The target is an ABC transporter from Planctomycetaceae, possibly a single domain of it.

Target sequence: MKFQLVLQFNGAVISDYDSLVDLESVLIDQIQVDGKTIVDGHDFGSSEMNLFMTVDDPAKVLSQIRTQIEHPLMNRFKAGYRPVSEDGFHAIWPESLHEFSIK

Starting binder sequence: MRRYESPPSEEQQRLIGRFGRLRIARDLESGEYLVIIERDGIDYVDVFDDLDIARAYYRALVEVMIALNQ

Folding the sequences together gives this model.
């Protein structure tokens, strides 16, 4: 079963966009090489930006990202996931997060 | 270099990034990169052979979109 895993950040200015694209490249280089994760692009808006991934195990991939990736955005994100066949997200990070949605 | 009056169908595109009605995608049939702005129901498409050039162009448009949302 495939899931969409989403990393979500606040972002409003071009330097936020640049940071997002840099993180996306790092995820492609360091996470996508596992052969099971696909980095599916990004979404940038007036106050929110998202990175999309298709994964087999959202919790495992999130743990891998949090452990392996050194990037400033990793200190300030929310994450959610959904089975690709469903529309509703489950919150997964931070541990206190109860709801996750994309604007 | 505007090459198309309309983009390929969405099923023939792989999304790279989106900001509202502005997007950058890869045309899966041609392997080319598309920067697309939708305005008044019409898609305006710029086509590129090189991802880095397409991304630089797209980034410039993202900066404009940020300014317009201010």
């Amino acid at each position: 079963m495939k899931f969409q895993l989403v990393l979500q950040f606040n972002g409003a200015v071009i330097s936020d966009y640049d940071s997002l694209v840099d993180l996306e490249s790092v995820l492609i280089d360091q996470i996508q090489v596992d052969g099971k994760t696909i980095v599916d692009g990004h979404d940038f808006g007036s106050s929110e930006m998202n990175l999309f991934m298709t994964v087999d195990d959202p919790a495992k991939v999130l743990s891998q990202i949090r452990t392996q990736i050194e990037h400033p955005l990793m200190n300030r994100f929310k994450a959610g996931y959904r089975p690709v066949s469903e529309d509703g997200f489950h919150a997964i990070w931070p541990e206190s997060l109860h709801e996750f949605s994309i604007k | 270099m505007r090459r198309y009056e309309s983009p390929p169908s969405e099923e023939q595109q792989r999304l790279i990034g989106r900001f509202g009605r502005l997007r950058i995608a890869r045309d899966l049939e041609s392997g080319e990169y598309l920067v697309i702005i939708e305005r008044d129901g019409i898609d305006y498409v710029d086509v590129f052979d090189d991802l880095d050039i397409a991304r630089a162009y797209y980034r410039a448009l993202v900066e404009v979109m940020i300014a317009l949302n201010q």

All structures and binding effects here are computed estimates, untested by experiment.

## Variant 1

Q: The starting minibinder is the first parent. In its second helix, R55 grazes target E24, Y58 rests on target Y17, and I66 on target V13, I14 and F44. Does R55K/Y58Q/I66T improve the predicted fit?

A: No, predicted binding worsens sharply, and no reliable pose emerges. Polar replacements at 58 and 66 may suit these hydrophobic contacts poorly.

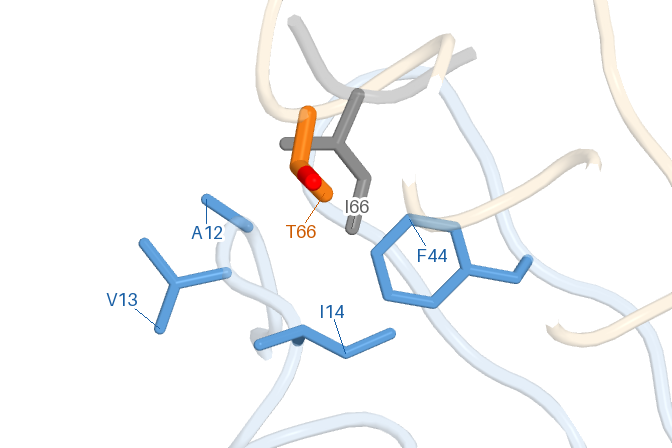
I66T beside target V13, I14 and F44, with the old side chain gray, the new one orange and target residues blue. These views use one predicted model apiece and draw its polar contacts as dashes; the discussion ignores those that don't recur across predictions.

## Variant 2

Q: In the first helix, R14 salt-bridges target D40 and I16 hydrogen-bonds to target H42. In the second, R59 packs against target I14 and Y17 and salt-bridges target D18. How does modeled binding shift, if at all, with R14M/I16L/R59L/I66A?

A: It shifts far downward, leaving placement uncertain. Neither methionine nor leucine can form a salt bridge, and alanine probably underfills I66's site.

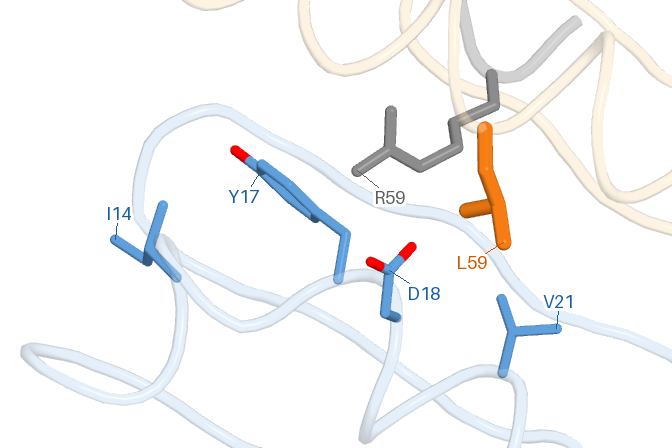
R59L beside target I14, Y17 and D18.

## Variant 3

Q: R18, in the first helix, pairs backbones with target H42 and F44. Loop residue F19 lies against target F44 and G45, and second-helix E63 against target I14. What does R18E/F19G/E63S/I66V do to predicted binding?

A: It weakens it. The binder shifts, E18 and G19 disengage, and its first strand takes over the backbone pairing. S63 only brushes target I14 and V66 loses it, suggesting that shorter side chains cover this patch poorly.

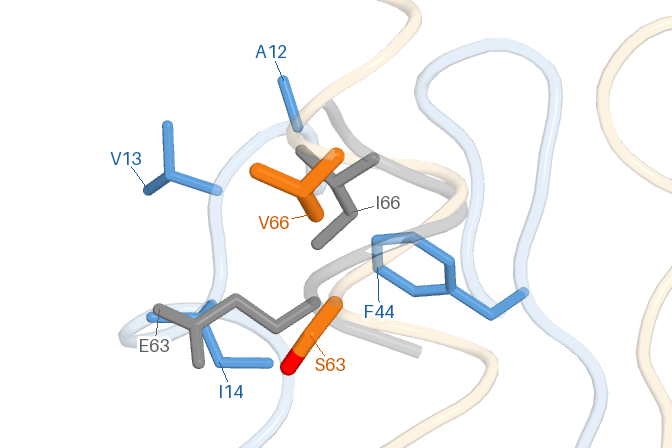
I66V and E63S near target V13, I14 and F44.

## Variant 4

Q: First-helix G17 skims target H42, just ahead of the contacts made by R18 and F19. Does G17D/R18Y/F19I/I66L improve the modeled fit?

A: No, predicted binding worsens greatly, with no dependable pose. Aspartate may be unwelcome near the target's acidic strand, though no replacement is isolated.

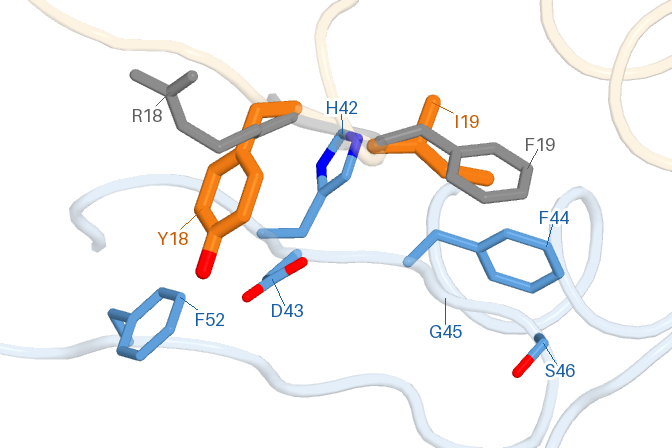
R18Y and F19I, overlaid on the parent's pose, near target H42, F44 and G45.

## Variant 5

Q: R59 and I66 flank the hydrophobic contact with target I14, and loop residue N69 lightly touches target S46. Can you tell how predicted binding shifts with R59K/I66M/N69D?

A: It drops steeply, and no convincing pose remains. Keeping the charge at 59 and hydrophobicity at 66 is not enough here; shape may matter, as may the added acid.

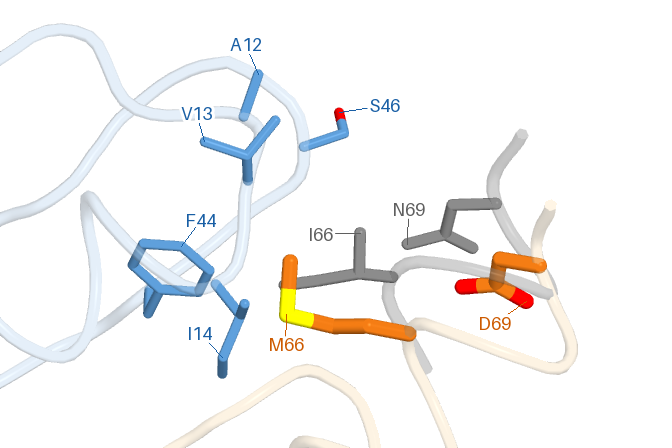
I66M and N69D near target I14, F44 and S46.

## Variant 6

Q: R14 hydrogen-bonds to the backbone of target V39, neighboring L15 grazes target D40, and G20, in the first strand, grazes target F44. What does R14L/L15F/R18V/G20Y do to computed binding?

A: It weakens it severely, leaving the pose unresolved. Leucine cannot make R14's polar contacts, and the new aromatic rings may crowd the interface.

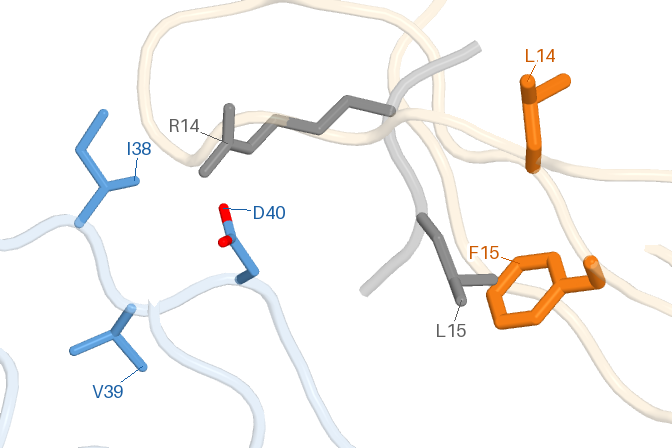
R14L and L15F, overlaid on the parent's pose, near target I38, V39 and D40.

## Variant 7

Q: I16 and R18 hold target H42 through their backbones, while R55 barely reaches target E24. Does I16V/R18M/R55G improve predicted complementarity?

A: No, predicted binding is much worse, with no trustworthy pose. Glycine could loosen the second helix, and losing arginines may lessen attraction to this acidic surface.

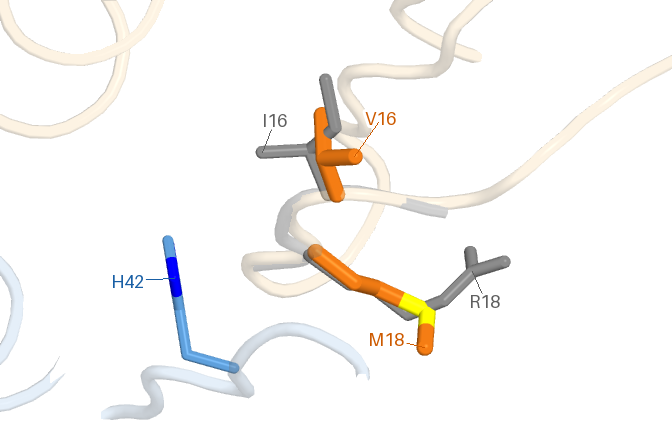
I16V and R18M, overlaid on the parent's pose, beside target H42.

## Variant 8

Q: R18 and F19 meet target F44, and R59 pairs with target D18. Which way, if any, does R18Y/F19Q/R59K move modeled binding?

A: Far downward. K59 keeps the packing and salt bridge, but the binder shifts and positions 14, 16, 18 and 19 lose their hold. Binder R21 gains salt bridges to target D43 and E48, apparently too little to compensate.

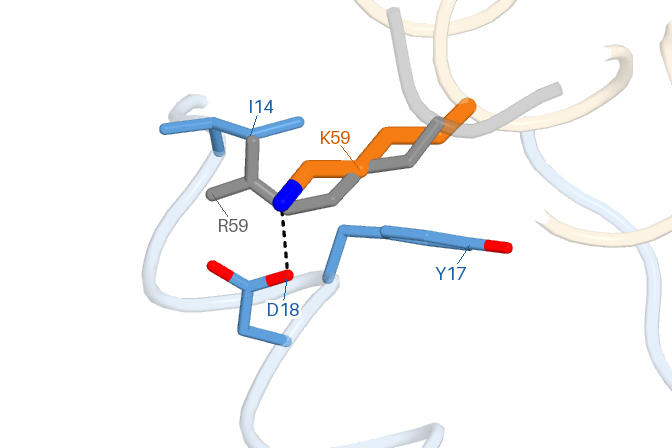
R59K beside target I14, Y17 and D18.

## Variant 9

Q: Second-helix V62 nestles among target I14, Y17 and F44, while R14, L15 and R18 line the target's strand. What does R14D/L15Y/R18N/V62M do to predicted binding?

A: It weakens it greatly, and no pose is credible. D14 may repel target D40, and methionine may overfill valine's site.

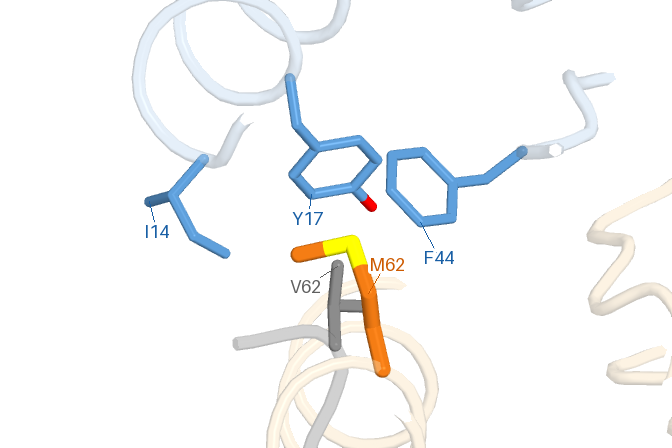
V62M among target I14, Y17 and F44.

## Variant 10

Q: I16 bonds to target H42 and E63 packs against target I14; binder strand residues R39 and V45 make no lasting contact. Does I16T/R39D/V45I/E63A improve the computed fit?

A: No, predicted binding worsens markedly. T16 and A63 preserve their contacts, and D39 and I45 still make none, so the contacts do not explain the loss.

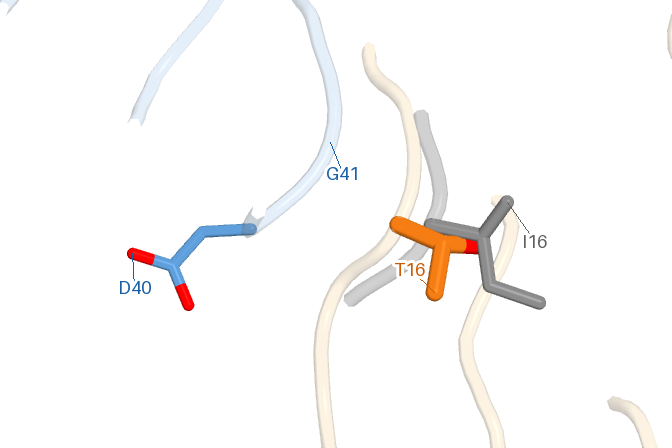
I16T near target D40 and G41.

## Variant 11

Q: Y58 rests on target Y17, whereas Q12 in the first helix and strand residues I24 and D46 have no steady contact. How does predicted binding shift with Q12V/I24L/D46A/Y58S?

A: It shifts upward, and this variant becomes the parent. The binder repositions, giving up the hydrogen bonds of R14 and I16. Its first strand now pairs backbones with the target, L22 with F44 and L24 with H42, while binder R21 and R23 engage target D43. L24 also packs against H42, S58 just brushes target Y17, and V12 and A46 remain out of contact.

The smaller serine may let the binder settle this way. Similar pairing arose in variant 3 without a gain, so it seems insufficient alone.

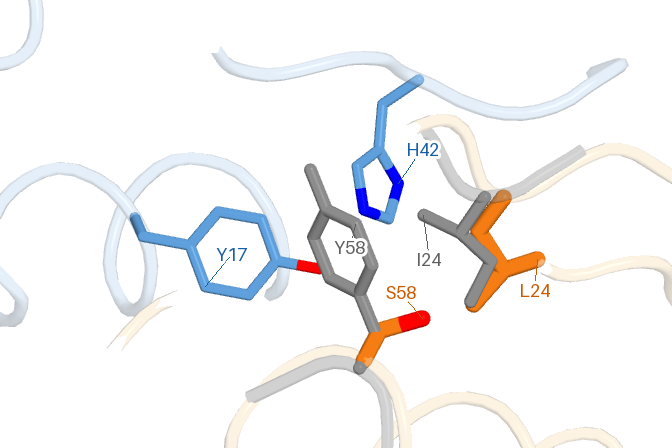
I24L and Y58S near target H42 and Y17, with the earlier binder overlaid on the new pose.

## Variant 12

Q: In this parent, L24 packs against target H42 and A25 skims target D40 and G41. R55 lies on target V21, salt-bridges E24 and hydrogen-bonds to S25, while R59 still pairs with target D18. What does L24G/A25N/R55Q/R59S do to modeled binding?

A: It weakens it drastically. N25 gains a hydrogen bond to target D40's backbone, but G24 keeps only backbone pairing, Q55 only packing, and S59 hardly reaches the target. The lost salt bridges and packing probably outweigh the gain.

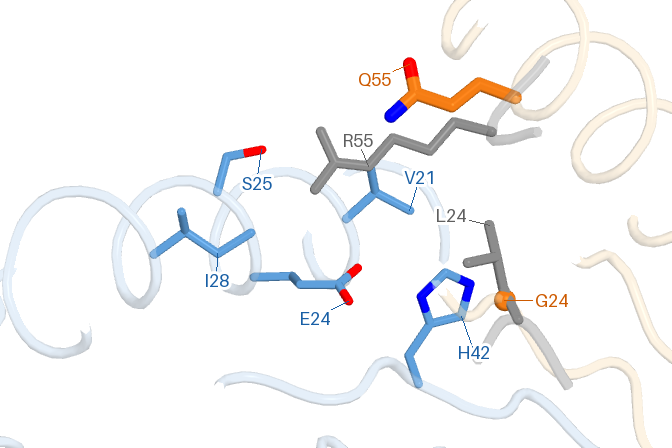
L24G and R55Q near target H42, V21, E24 and S25.

## Variant 13

Q: First-strand R21 salt-bridges target D43 and E48 and hydrogen-bonds to the backbone of target G45 and E48. L24 touches target H42, second-helix M65 touches target F44, and terminal Q70 is free. Does R21M/L24V/M65I/Q70M improve predicted complementarity?

A: No, predicted binding worsens. V24 retains its contacts, but M21 merely packs against target F44 and G45, and I65 nearly loses F44. Removing the charge from an acidic site is a likely cost.

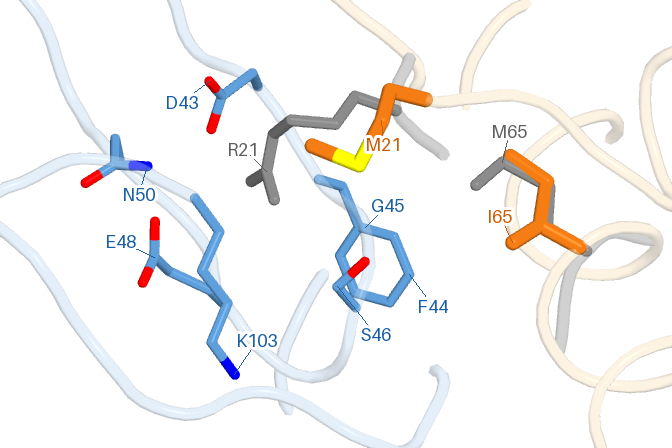
R21M and M65I near target D43, F44, G45 and E48.

## Variant 14

Q: R59, V62, E63 and I66 all press on target I14. How does computed binding respond to R59K/V62I/E63S/I66T?

A: It shifts downward. K59 and I62 keep their contacts, but S63 barely meets target I14, and T66 only grazes target A12. Uncovering the hydrophobic patch probably contributes.

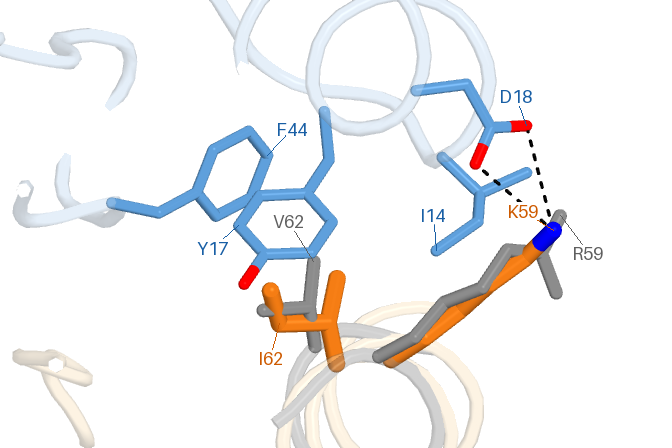
R59K and V62I beside target I14, Y17, D18 and F44.

## Variant 15

Q: M65 packs against target F44, while binder loop residues F19 and D50 have no steady contact in this pose. What does F19A/D50S/M65Y do to predicted binding?

A: It strengthens it, making this variant the parent. Y65 covers target F44 and G45 and hydrogen-bonds to the backbone of target S46, and binder R21 adds packing against target D43. Tyrosine's ring and hydroxyl plausibly help, although indirect effects from A19 and S50, still out of contact, cannot be excluded.

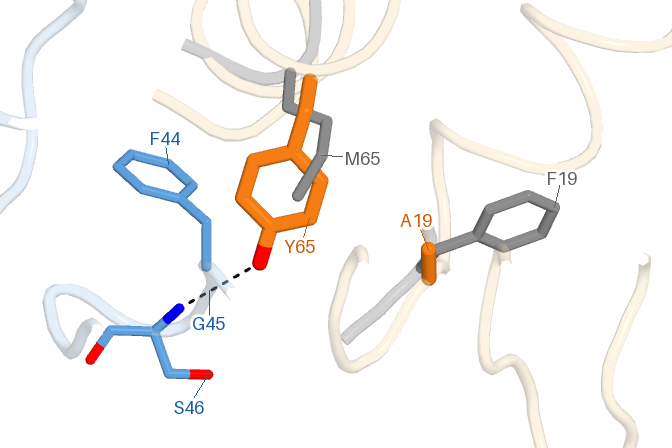
M65Y and F19A, shown with target F44, G45 and S46.

## Variant 16

Q: First-strand L22 and R26 pair backbones with target F44 and D40 respectively, and R55 engages target V21, E24 and S25. Does L22W/R26Y/R55I improve the modeled fit?

A: No, predicted binding worsens greatly. Both rings add packing, and Y26 hydrogen-bonds to target E24. However, I55 retains only target V21, and binder R21 and Y65 lose some contacts. The extra bulk apparently cannot offset the lost salt bridge, and may disturb neighbors.

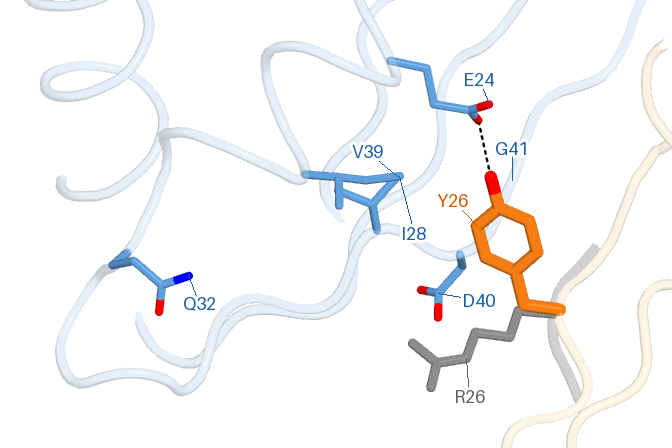
R26Y near target E24, V39, D40 and G41.

## Variant 17

Q: L24 touches target H42, R55 and R59 pair with target E24 and D18, and I66 covers target V13, I14 and F44. How does predicted binding shift with L24I/R55M/R59A/I66M?

A: It falls steeply, with no reliable pose. As in variant 12, removing both arginines is a plausible cause.

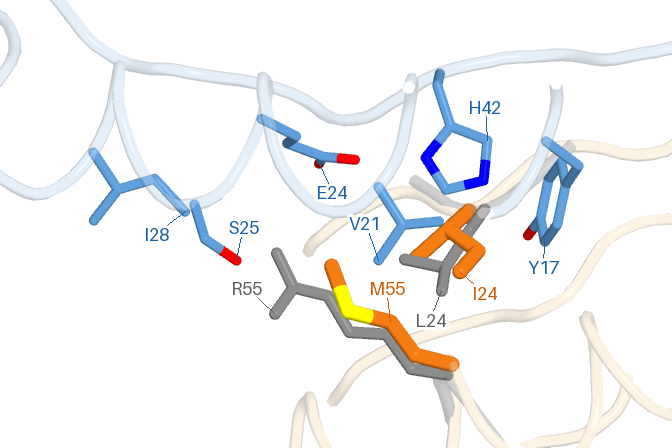
R55M and L24I near target V21, E24, S25 and H42.

## Variant 18

Q: First-strand R23 lies against target D43, R59 salt-bridges target D18, and Y65 hydrogen-bonds to target S46. What does R23M/R59M/Y65W do to computed binding?

A: It weakens it considerably. M23 still touches target D43, but M59 keeps only target Y17 and W65 only target F44. Binder R21 trades its backbone bonds to target G45 and E48 for one to K103. The missing charge at 59 and hydroxyl at 65 likely both matter.

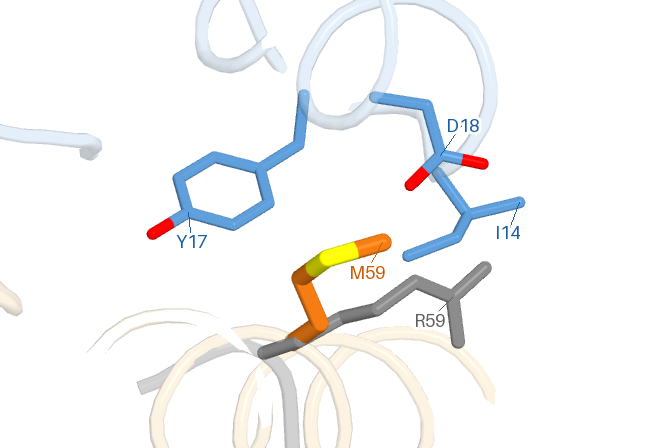
R59M beside target I14, Y17 and D18.

## What the predictions favor

Variant 15 is the best design, carrying Q12V/F19A/I24L/D46A/D50S/Y58S/M65Y, and is predicted to bind far better than the start.

Final binder sequence: MRRYESPPSEEVQRLIGRAGRLRLARDLESGEYLVIIERDGIDYVAVFDSLDIARAYSRALVEVYIALNQ

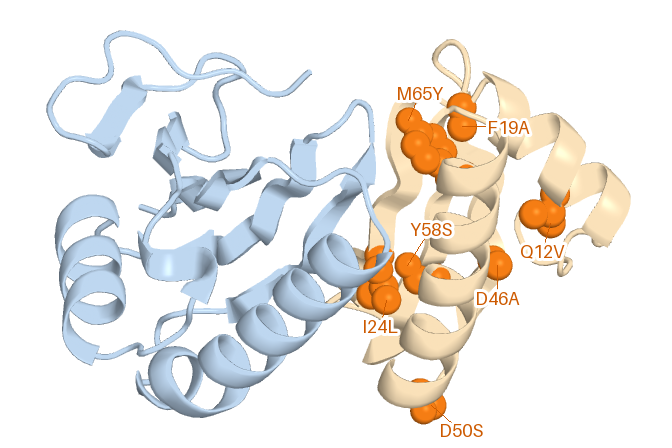
The final complex, with the target pale blue, the binder pale orange and side chains changed from the start as orange spheres.

The predictions favor a binder strand whose backbone at 22, 24 and 26 pairs with target F44, H42 and D40, with leucine at 24 packing against H42. They favor arginines facing the target's acids: binder 21 toward D43 and E48, 55 toward E24, and 59 toward D18.

The hydrophobic patch of target V13, I14, Y17 and F44 suits binder V62 and I66, with E63 covering its edge. Small, polar S58 hydrogen-bonds to target Y17 in the final model, and tyrosine at 65 combines packing on target F44 with a bond to S46's backbone.

Because replacements always came in groups, these preferences are inferences. The models argue against neutralizing those arginines, shrinking or polarizing position 66, and adding bulk at the expense of salt bridges and hydrogen bonds.